# Design review: a nanobody against an HPr family phosphocarrier protein

Target, HPr family phosphocarrier protein from unclassified Cohnella: MQNQFVIQNLLGLHVRPAKAIVASASQFNCAIHLEKGGARFSAKSLIGVLSAGIKFGDTVTLIAEGEGEAEAMKTIGDLLASPIEENPAKKVQQP

Starting nanobody, numbered sequentially like the target: QVQLQESGGGLVQAGGSLRLSCAASGNTSGISFSGWYRQAPGKEREFVAGIADGIAKYADSVKGRFTISRDNAKNTVYLQMNSLKPEDTAVYYCAAFKRRISQLYWGQGTQVTVSS

Computed backbone of the complex, before any changes:
């Protein structure tokens, strides 16, 4: 199964969001890929995700094929669609 | 379901200006990103400008010349294109994305042709 996403991370899929994607994708047995501009990159490879050069506004196809593909699509899709994290400082300030 | 309708394309001389409009209709609540893309003959569709959460970003090739804006009351997104160059010639597409349902919508495209 596959779906398209617009990347809304202001700095794109840099090291932090890329690590989160790889860690999550590695929990699934299915094949998981990101596709941009006809090039396909494994979502289970940190070097692959970083080398894709995915930036704010890029459209990316998430492809999940195999056992657990529906759950993988939702879980990884939510990571791809996530905006910039706004509140790490607010969490630190709460008593 | 969202329908997107582009308008404002046409033929313009180099150095001129155009304003593209993208009117959204249907269930427009929940649009988290609106943007403009373009595709020249023989090239891939490329990002031009996008706006999310009040923050606008631009491709390097158009910074300082193009401005994206949104009129929430009209559900319309604009691309003001100034100092146009022949290299800006392309079909321009608007897109809208709903984060919660991970749904991407495209317009039909409008032709922009910049003559030297």
């Amino acid at each position: 199964m596959q779906n398209q996403f617009v990347i809304q991370n202001l700095l794109g899929l840099h090291v932090r969001p890329a690590k989160a994607i790889v860690a999550s994708a590695s929990q699934f047995n299915c094949a998981i890929h990101l596709e941009k501009g006809g090039a396909r990159f494994s979502a289970k490879s940190l070097i692959g995700v970083l080398s894709a050069g995915i930036k704010f506004g890029d459209t990316v196809t998430l492809i999940a094929e195999g056992e657990g593909e529906a759950e993988a699509m939702k879980t990884i899709g939510d990571l791809l669609a996530s905006p910039i994290e706004e509140n790490p400082a607010k969490k630190v300030q709460q008593p | 379901q969202v329908q997107l309708q582009e308008s404002g394309g046409g033929l313009v001389q180099a150095g001129g200006s155009l304003r593209l409009s993208c009117a959204a209709s249907g269930n427009t609540s929940g649009i988290s990103f609106s943007g403009w893309y373009r595709q020249a003959p023989g090239k891939e569709r490329e990002f031009v400008a996008g706006i999310a959460d009040g923050i606008a970003k631009y491709a390097d090739s158009v910074k300082g010349r193009f401005t994206i804006s949104r009129d929430n009351a009209k559900n319309t997104v604009y691309l003001q294109m100034n100092s146009l160059k022949p290299e800006d010639t392309a079909v321009y597409y608007c897109a809208a994305f709903k984060r919660r349902i991970s749904q991407l919508y495209w317009g039909q495209g409008t032709q922009v042709t910049v003559s030297s």

The structures and binding effects described here are all computed estimates, not measurements, and would need experiments to confirm them.

## Round 1: F97Y

The first mutation, F97Y, changed a CDR3 residue of the starting nanobody, which served as the first parent sequence. It is predicted to destabilize the complex. In the parent, F97 sat against the target's F5, V6 and A81, a largely apolar surface. The model could not place Y97 reliably. Tyrosine keeps the aromatic ring but adds a hydroxyl, and that extra polar group probably suits these neighbors poorly. The parent sequence stayed as it was.

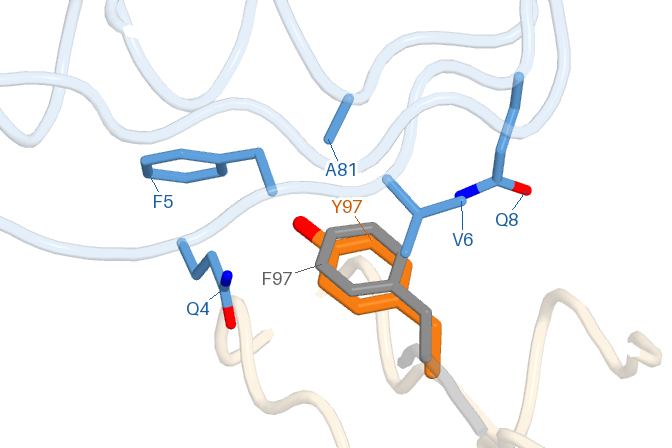
F97Y in close-up, with the old side chain in gray, the new one in orange and the target's Q4, F5, V6, Q8 and A81 in blue. Throughout, dashed lines are the polar contacts of just the one model drawn; some don't hold up in repeat predictions, and the text doesn't count them.

## Round 2: G50D + A52E

This pair put two acidic side chains into CDR2, and computed binding went down sharply. Before the change, G50 only grazed the target's F56, while A52 rested against that same ring. Neither D50 nor E52 was given a dependable position. Negative charge is a likely poor match for an aromatic neighbor, but the round cannot say which of the two mutations did more harm. Neither was kept.

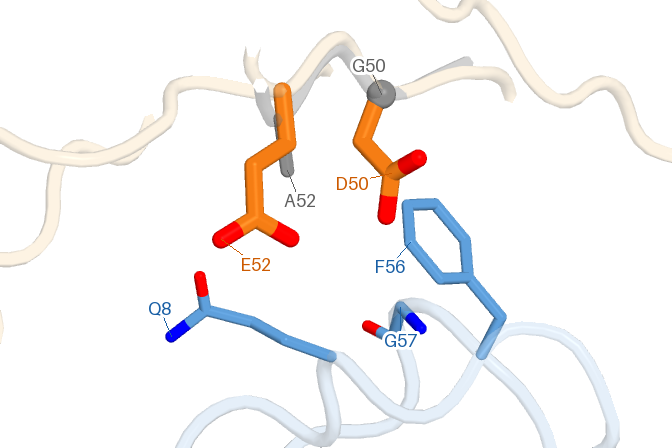
G50D and A52E laid onto the parent's pose, near the target's Q8, F56 and G57.

## Round 3: S102N

S102N, in CDR3, is predicted to stabilize the complex, and it became part of the parent sequence. S102 already made a hydrogen bond from its backbone to the target's N3 and sat against the target's F5. N102 kept both contacts and added a hydrogen bond to the target's D78. Elsewhere, the binder's W106 gained a hydrogen bond to the target's Q4. The larger, polar asparagine side chain probably helped by reaching the acidic D78, which serine had not contacted.

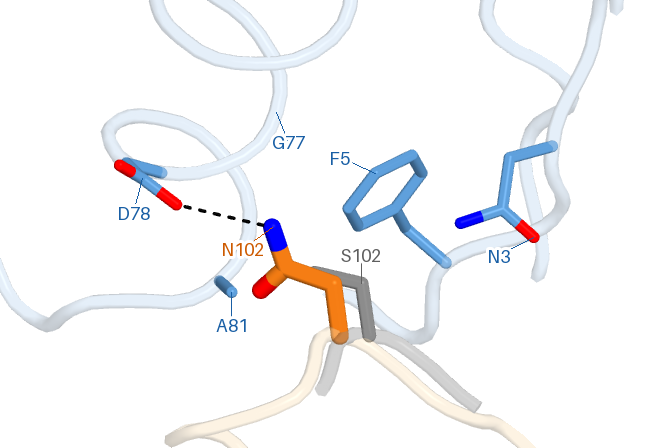
S102N beside the target's N3, F5, G77, D78 and A81.

## Round 4: G50L

G50L returned to the CDR2 glycine, this time with a bulky apolar side chain. The modelled interaction became far weaker. G50 had made only marginal contact with the target's F56, and L50 could not be positioned with any certainty. Since leucine carries no charge, charge alone cannot account for the trouble at this position; the added bulk is a plausible cause. The parent sequence was unchanged.

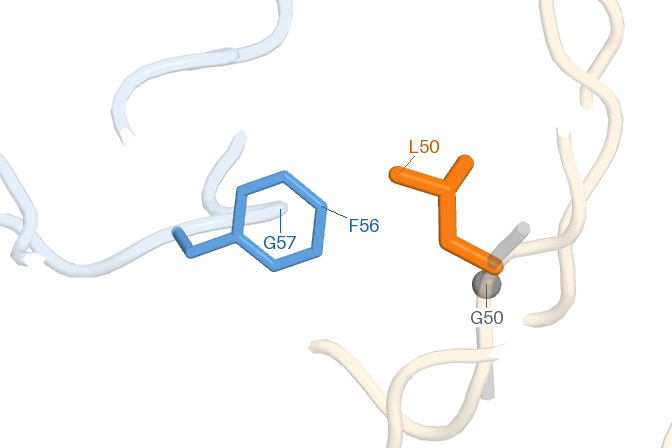
G50L next to the target's F56 and G57.

## Round 5: D53E

D53E lengthened an acidic CDR2 side chain by one carbon, and predicted binding was essentially unchanged. D53 had no lasting contact with the target. E53 reached the target's P83 and rested against it, but this new contact brought no computed gain. An acidic side chain probably has little to offer a proline beyond surface contact. The mutation was not carried forward.

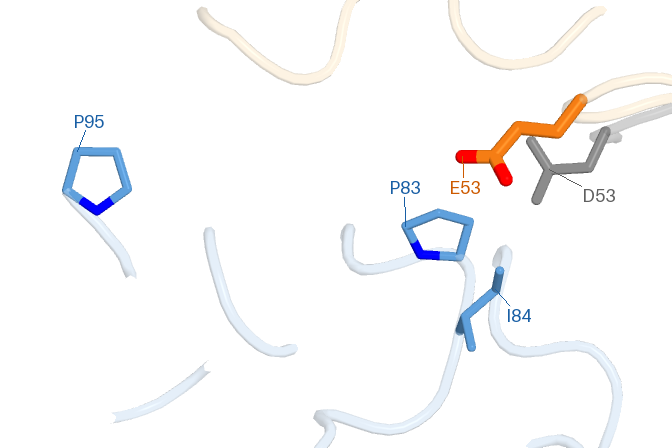
D53E in the neighborhood of the target's P83, I84 and P95.

## Round 6: G50L + D53Q

Here G50L came back together with D53Q, and the pair is computed to be highly unfavorable. G50 had scarcely met the target's F56, and D53 had no stable partner. Neither L50 nor Q53 could be modelled in a trustworthy position. G50L had given a similarly large loss alone, so it may account for much of this one, though the effect of D53Q was not isolated. The parent sequence remained in place.

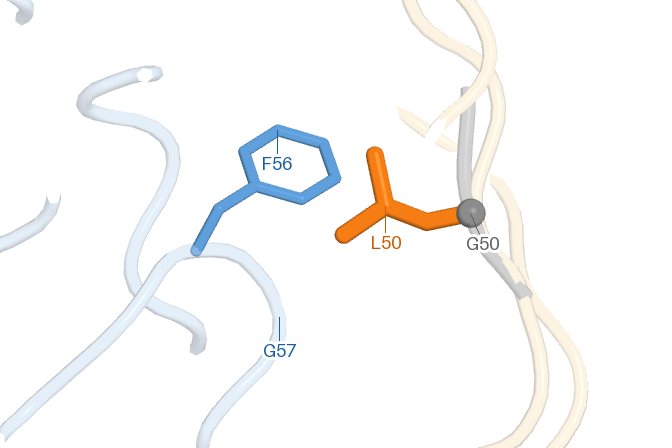
G50L, from the G50L + D53Q pair, laid onto the parent's pose by the target's F56 and G57.

## Round 7: K57E

K57E replaced a positive charge in CDR2 with a negative one, and the complex is predicted to be strongly destabilized. In the parent's model, K57 lay against the target's F56; in the starting model it had also bonded to the backbone of the target's L10. E57 had no reliable placement. The reversed charge and shorter side chain probably make glutamate a poor substitute for lysine here. K57 was retained.

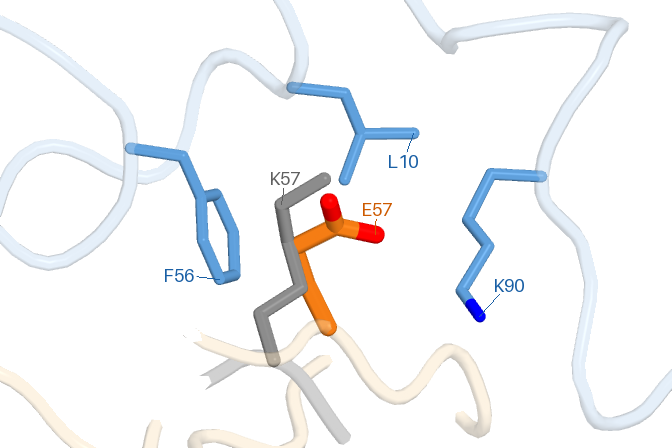
K57E shown with the target's L10, F56 and K90.

## Round 8: G50N

With G50N, the CDR2 glycine received a polar, uncharged side chain. It is predicted to bind much more weakly. As before, G50 itself made only slight contact with the target's F56, and the model left N50 without a settled position. Acidic, apolar and neutral polar replacements had now all been tried at this position, and all came with large predicted losses. The likeliest common factor is that each adds a side chain where glycine has none. Glycine stayed.

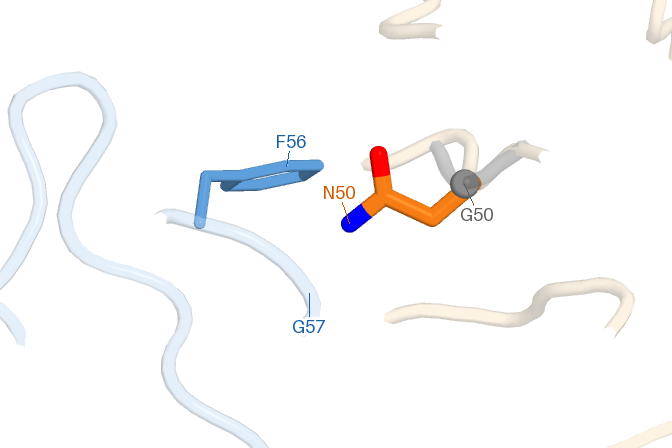
G50N laid onto the parent's pose, facing the target's F56 and G57.

## Round 9: L104Q

L104Q exchanged an apolar CDR3 side chain for a polar one of similar size, and computed binding dropped steeply. L104 had rested against the target's Q4, and in the starting model against V6 as well. Q104 found no convincing position. The polar amide was probably a poor replacement for leucine's apolar surface, even with a glutamine on the target nearby. The parent sequence kept L104.

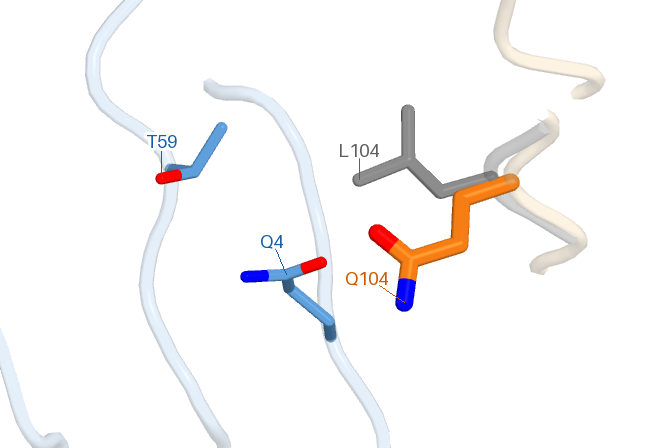
L104Q laid onto the parent's pose, with the target's Q4 and T59.

## Round 10: F33Y + N102R

This round joined a CDR1 mutation, F33Y, to a CDR3 mutation, N102R, and is computed to be very unfavorable. Y33 kept all of F33's contacts with the target's V6, Q8, F56 and G57. R102 formed a salt bridge with the target's D78 and still touched F5, but the backbone hydrogen bond to the target's N3 was gone, as was the one between the binder's W106 and the target's Q4. The salt bridge evidently did not make up for the rest of the change. The pair leaves the blame undivided, and neither mutation was adopted.

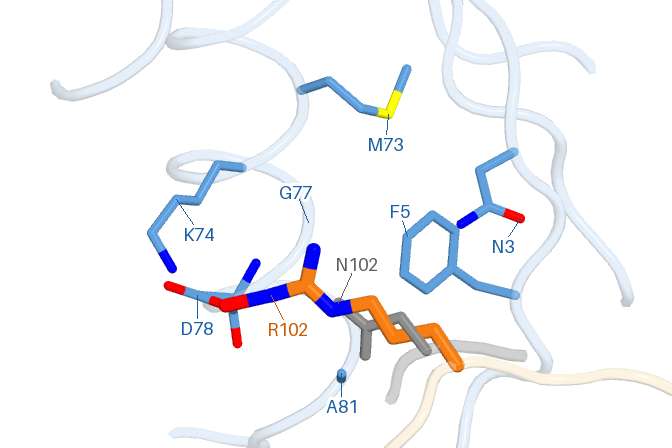
N102R, from the F33Y + N102R pair, among the target's N3, F5, M73, K74, G77, D78 and A81.

## Round 11: A52V

A52V made a modest enlargement of an apolar CDR2 side chain, and the complex is predicted to be strongly stabilized. It was carried forward. Both A52 and V52 rested against the target's F56, so the list of contacts did not change. Valine offers more apolar surface than alanine, and fuller coverage of that aromatic ring is a reasonable explanation for the gain.

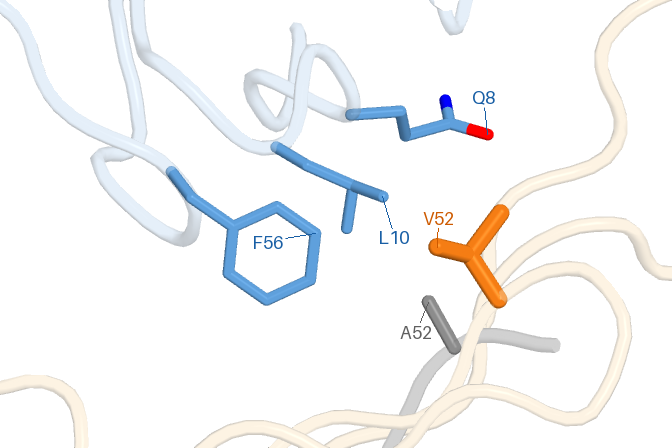
A52V close to the target's Q8, L10 and F56.

## Round 12: D53R

D53R reversed the charge at a CDR2 position, yet the modelled interaction was neither stronger nor weaker to any meaningful degree. D53 had only brushed the target's P83, and R53 had no lasting contact at all. The binder's V52 picked up a contact with the target's Q8, without a visible benefit. This position probably lies too loosely against the target for its charge to matter much. D53 stayed in the parent sequence.

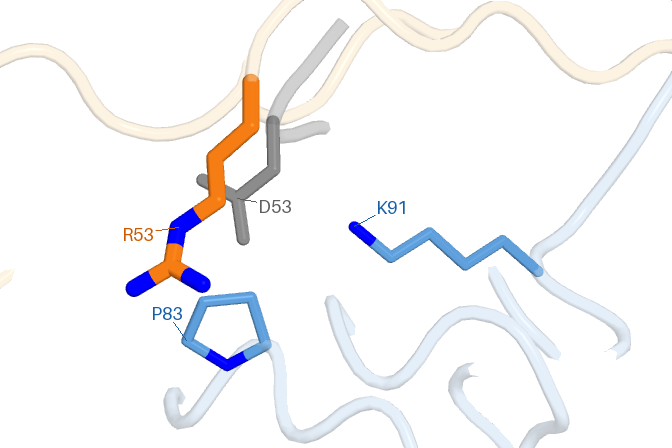
D53R near the target's P83 and K91.

## Round 13: R99G + N102V

This CDR3 pair, R99G with N102V, is predicted to bind more weakly. R99 had bonded to the backbone of the target's A81 and lain against A81 and P83; G99 retained only a faint touch of A81. V102 still sat against the target's N3 and F5, but lost N102's hydrogen bonds to N3 and D78. The binder's F33, V52 and F97 gained some contacts, while F97 lost A81 and W106 lost its bond to Q4. Removing polar side chains that had bonding partners probably cost more than the new contacts returned, though the two mutations cannot be separated. Both were dropped.

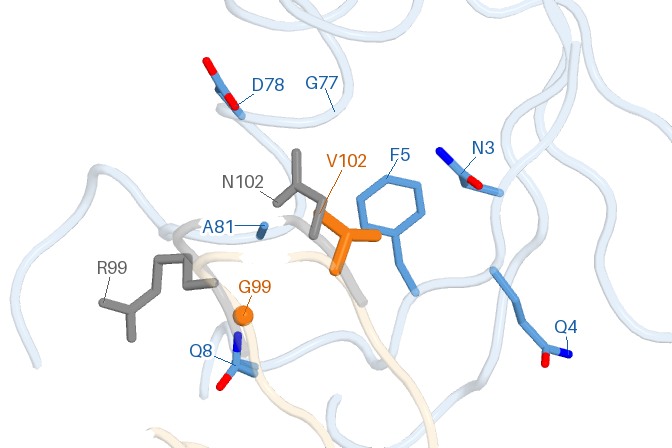
R99G and N102V with the target's N3, Q4, F5, Q8, G77, D78 and A81.

## Round 14: F33L

F33L, in CDR1, replaced an aromatic ring with a smaller apolar side chain, and it is predicted to destabilize the complex severely. F33 had covered the target's V6, Q8 and F56. L33 had no position the model could support. Being apolar was apparently not enough, and the size and aromatic character of phenylalanine probably matter here. F33 was kept.

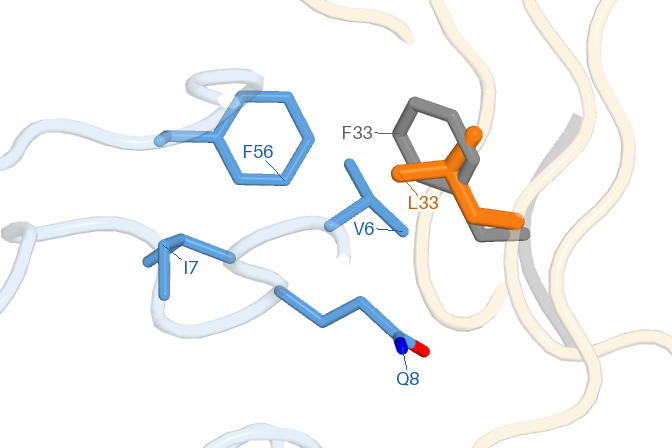
F33L laid onto the parent's pose, by the target's V6, I7, Q8 and F56.

## Round 15: K57Y + R99L

K57Y and R99L together removed two positive charges, one from CDR2 and one from CDR3. Computed binding fell by a large margin. Y57 still touched the target's L10 and F56 and gained a hydrogen bond to N87, but K57's bond to the backbone of L10 was lost. L99 kept contact with A81 without R99's bond to the backbone there. The binder's S32, F33 and I55 also lost contacts. Neither replacement could repeat the backbone bond made by the original side chain, which may explain part of the loss; the shares are unknown. The parent sequence did not change.

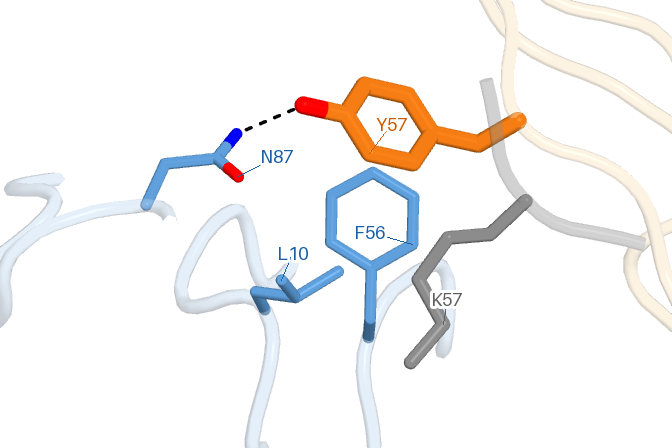
K57Y, from the K57Y + R99L pair, beside the target's L10, F56 and N87.

## Round 16: R100K

R100K kept the positive charge at a CDR3 position, and predicted binding held level. R100 had no stable contact with the target, and K100 only skimmed the target's K74. With so little contact before or after, and the charge preserved, a neutral result is unsurprising. R100 remained.

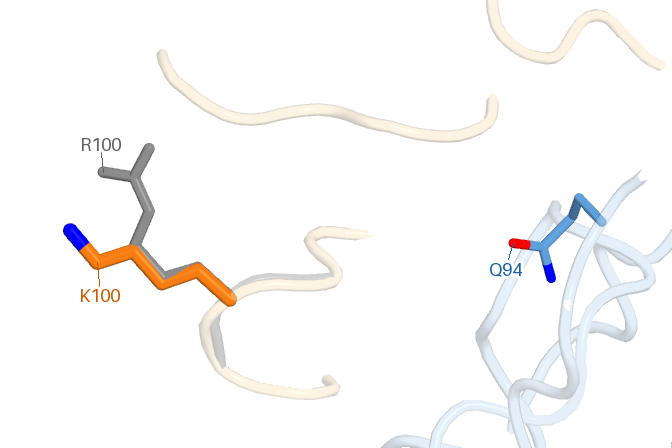
R100K and the target's Q94.

## Round 17: L104A

L104A trimmed the CDR3 leucine to a small apolar side chain, and the modelled interaction became much weaker. L104 had rested against the target's Q4 and V6, whereas A104 had no dependable placement. Alanine is apolar but much smaller, so it probably leaves part of that surface uncovered. Together with the earlier L104Q result, this suggests that both leucine's size and its apolar character count. L104 stayed.

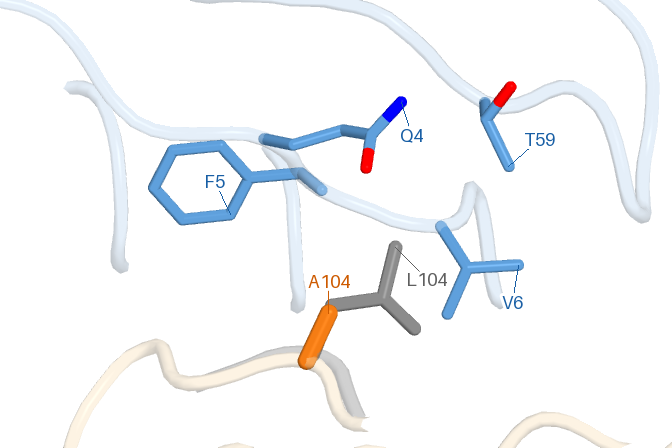
L104A laid onto the parent's pose, near the target's Q4, F5, V6 and T59.

## Round 18: F97L

F97L took the aromatic ring out of CDR3, and the complex is predicted to be far less stable. F97 had lain against the target's F5, V6 and A81; L97 met only Q8, and the whole binding pose shifted. The binder's S32 lost its hydrogen bond to Q8, and N102 lost its bonds to N3 and D78. Leucine probably fills this site less well than the larger, flat phenylalanine ring. The parent sequence kept F97.

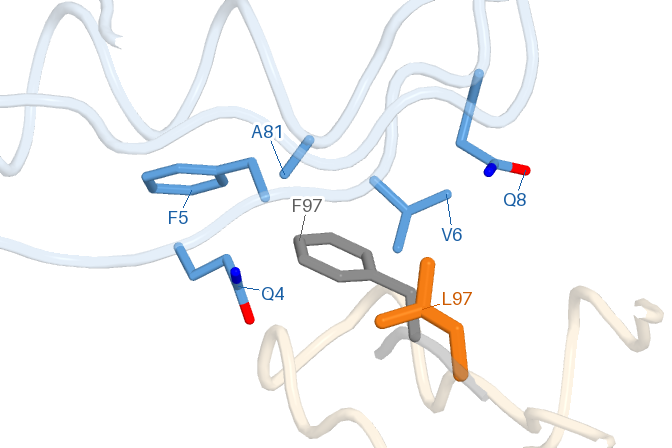
F97L with the target's Q4, F5, V6, Q8 and A81.

## Round 19: S32H + R100G

S32H in CDR1 and R100G in CDR3 were made together, and the pair is predicted to bind more tightly. Both entered the parent sequence. The contacts do not explain the gain: S32 had a hydrogen bond to the target's Q8, while H32 made only passing contact with it, and G100 barely met the target's K74 where R100 had no steady partner. The round does not show which mutation helped.

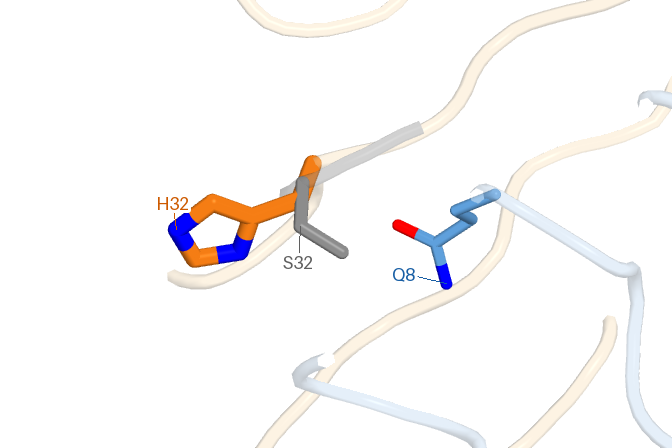
S32H beside the target's Q8.

## The resulting design

The strongest predicted binder was the sequence from round 19, which combines S32H, A52V, R100G and S102N. It is computed to bind far more tightly than the starting nanobody, and its interface is modelled with confidence.

Final nanobody: QVQLQESGGGLVQAGGSLRLSCAASGNTSGIHFSGWYRQAPGKEREFVAGIVDGIAKYADSVKGRFTISRDNAKNTVYLQMNSLKPEDTAVYYCAAFKRGINQLYWGQGTQVTVSS

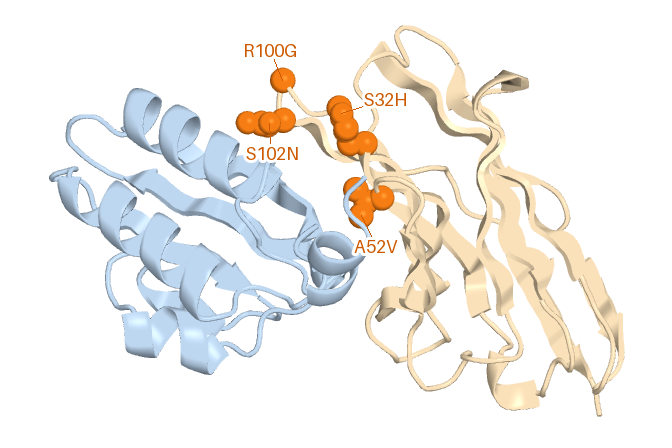
The whole final complex, with the target in pale blue, the binder in pale orange and the side chains that differ from the start as orange spheres.

## What this target wants from a binder

The predictions favor an apolar core on the binder, framed by a few well-placed polar groups. F97 should remain phenylalanine against the target's F5, V6 and A81, since both tyrosine and leucine were predicted to be worse. F33 also appears to need its aromatic ring over V6, Q8 and F56: leucine brought a large loss, while tyrosine was tested only alongside N102R. L104 calls for a side chain that is both apolar and of leucine's size, to cover Q4 and V6.

In CDR2, the predictions favor valine at position 52 against the target's F56, and glycine at position 50, where every side chain tried came with a large loss. K57 is best left as lysine, which can reach the backbone of L10. Glutamate was strongly unfavorable there, and tyrosine fared badly in a pair.

At position 102, asparagine is favored for its contacts with N3, F5 and D78. Arginine and valine appeared only in unfavorable pairs, so their own effects remain uncertain. The same doubt applies to replacing R99, although its bond to the backbone of A81 is a sensible one to preserve.

Position 53 tolerated glutamate and arginine without clear gain, so it offers little leverage. Lysine at position 100 was neutral, and the benefit seen with S32H + R100G still needs to be split between its two parts. The framework residues Y37, F47 and W106 also touch the target, but they were never varied. Above all, the predictions advise against adding bulk at G50, reversing the charge at K57, or shrinking the apolar side chains that cover V6 and F56.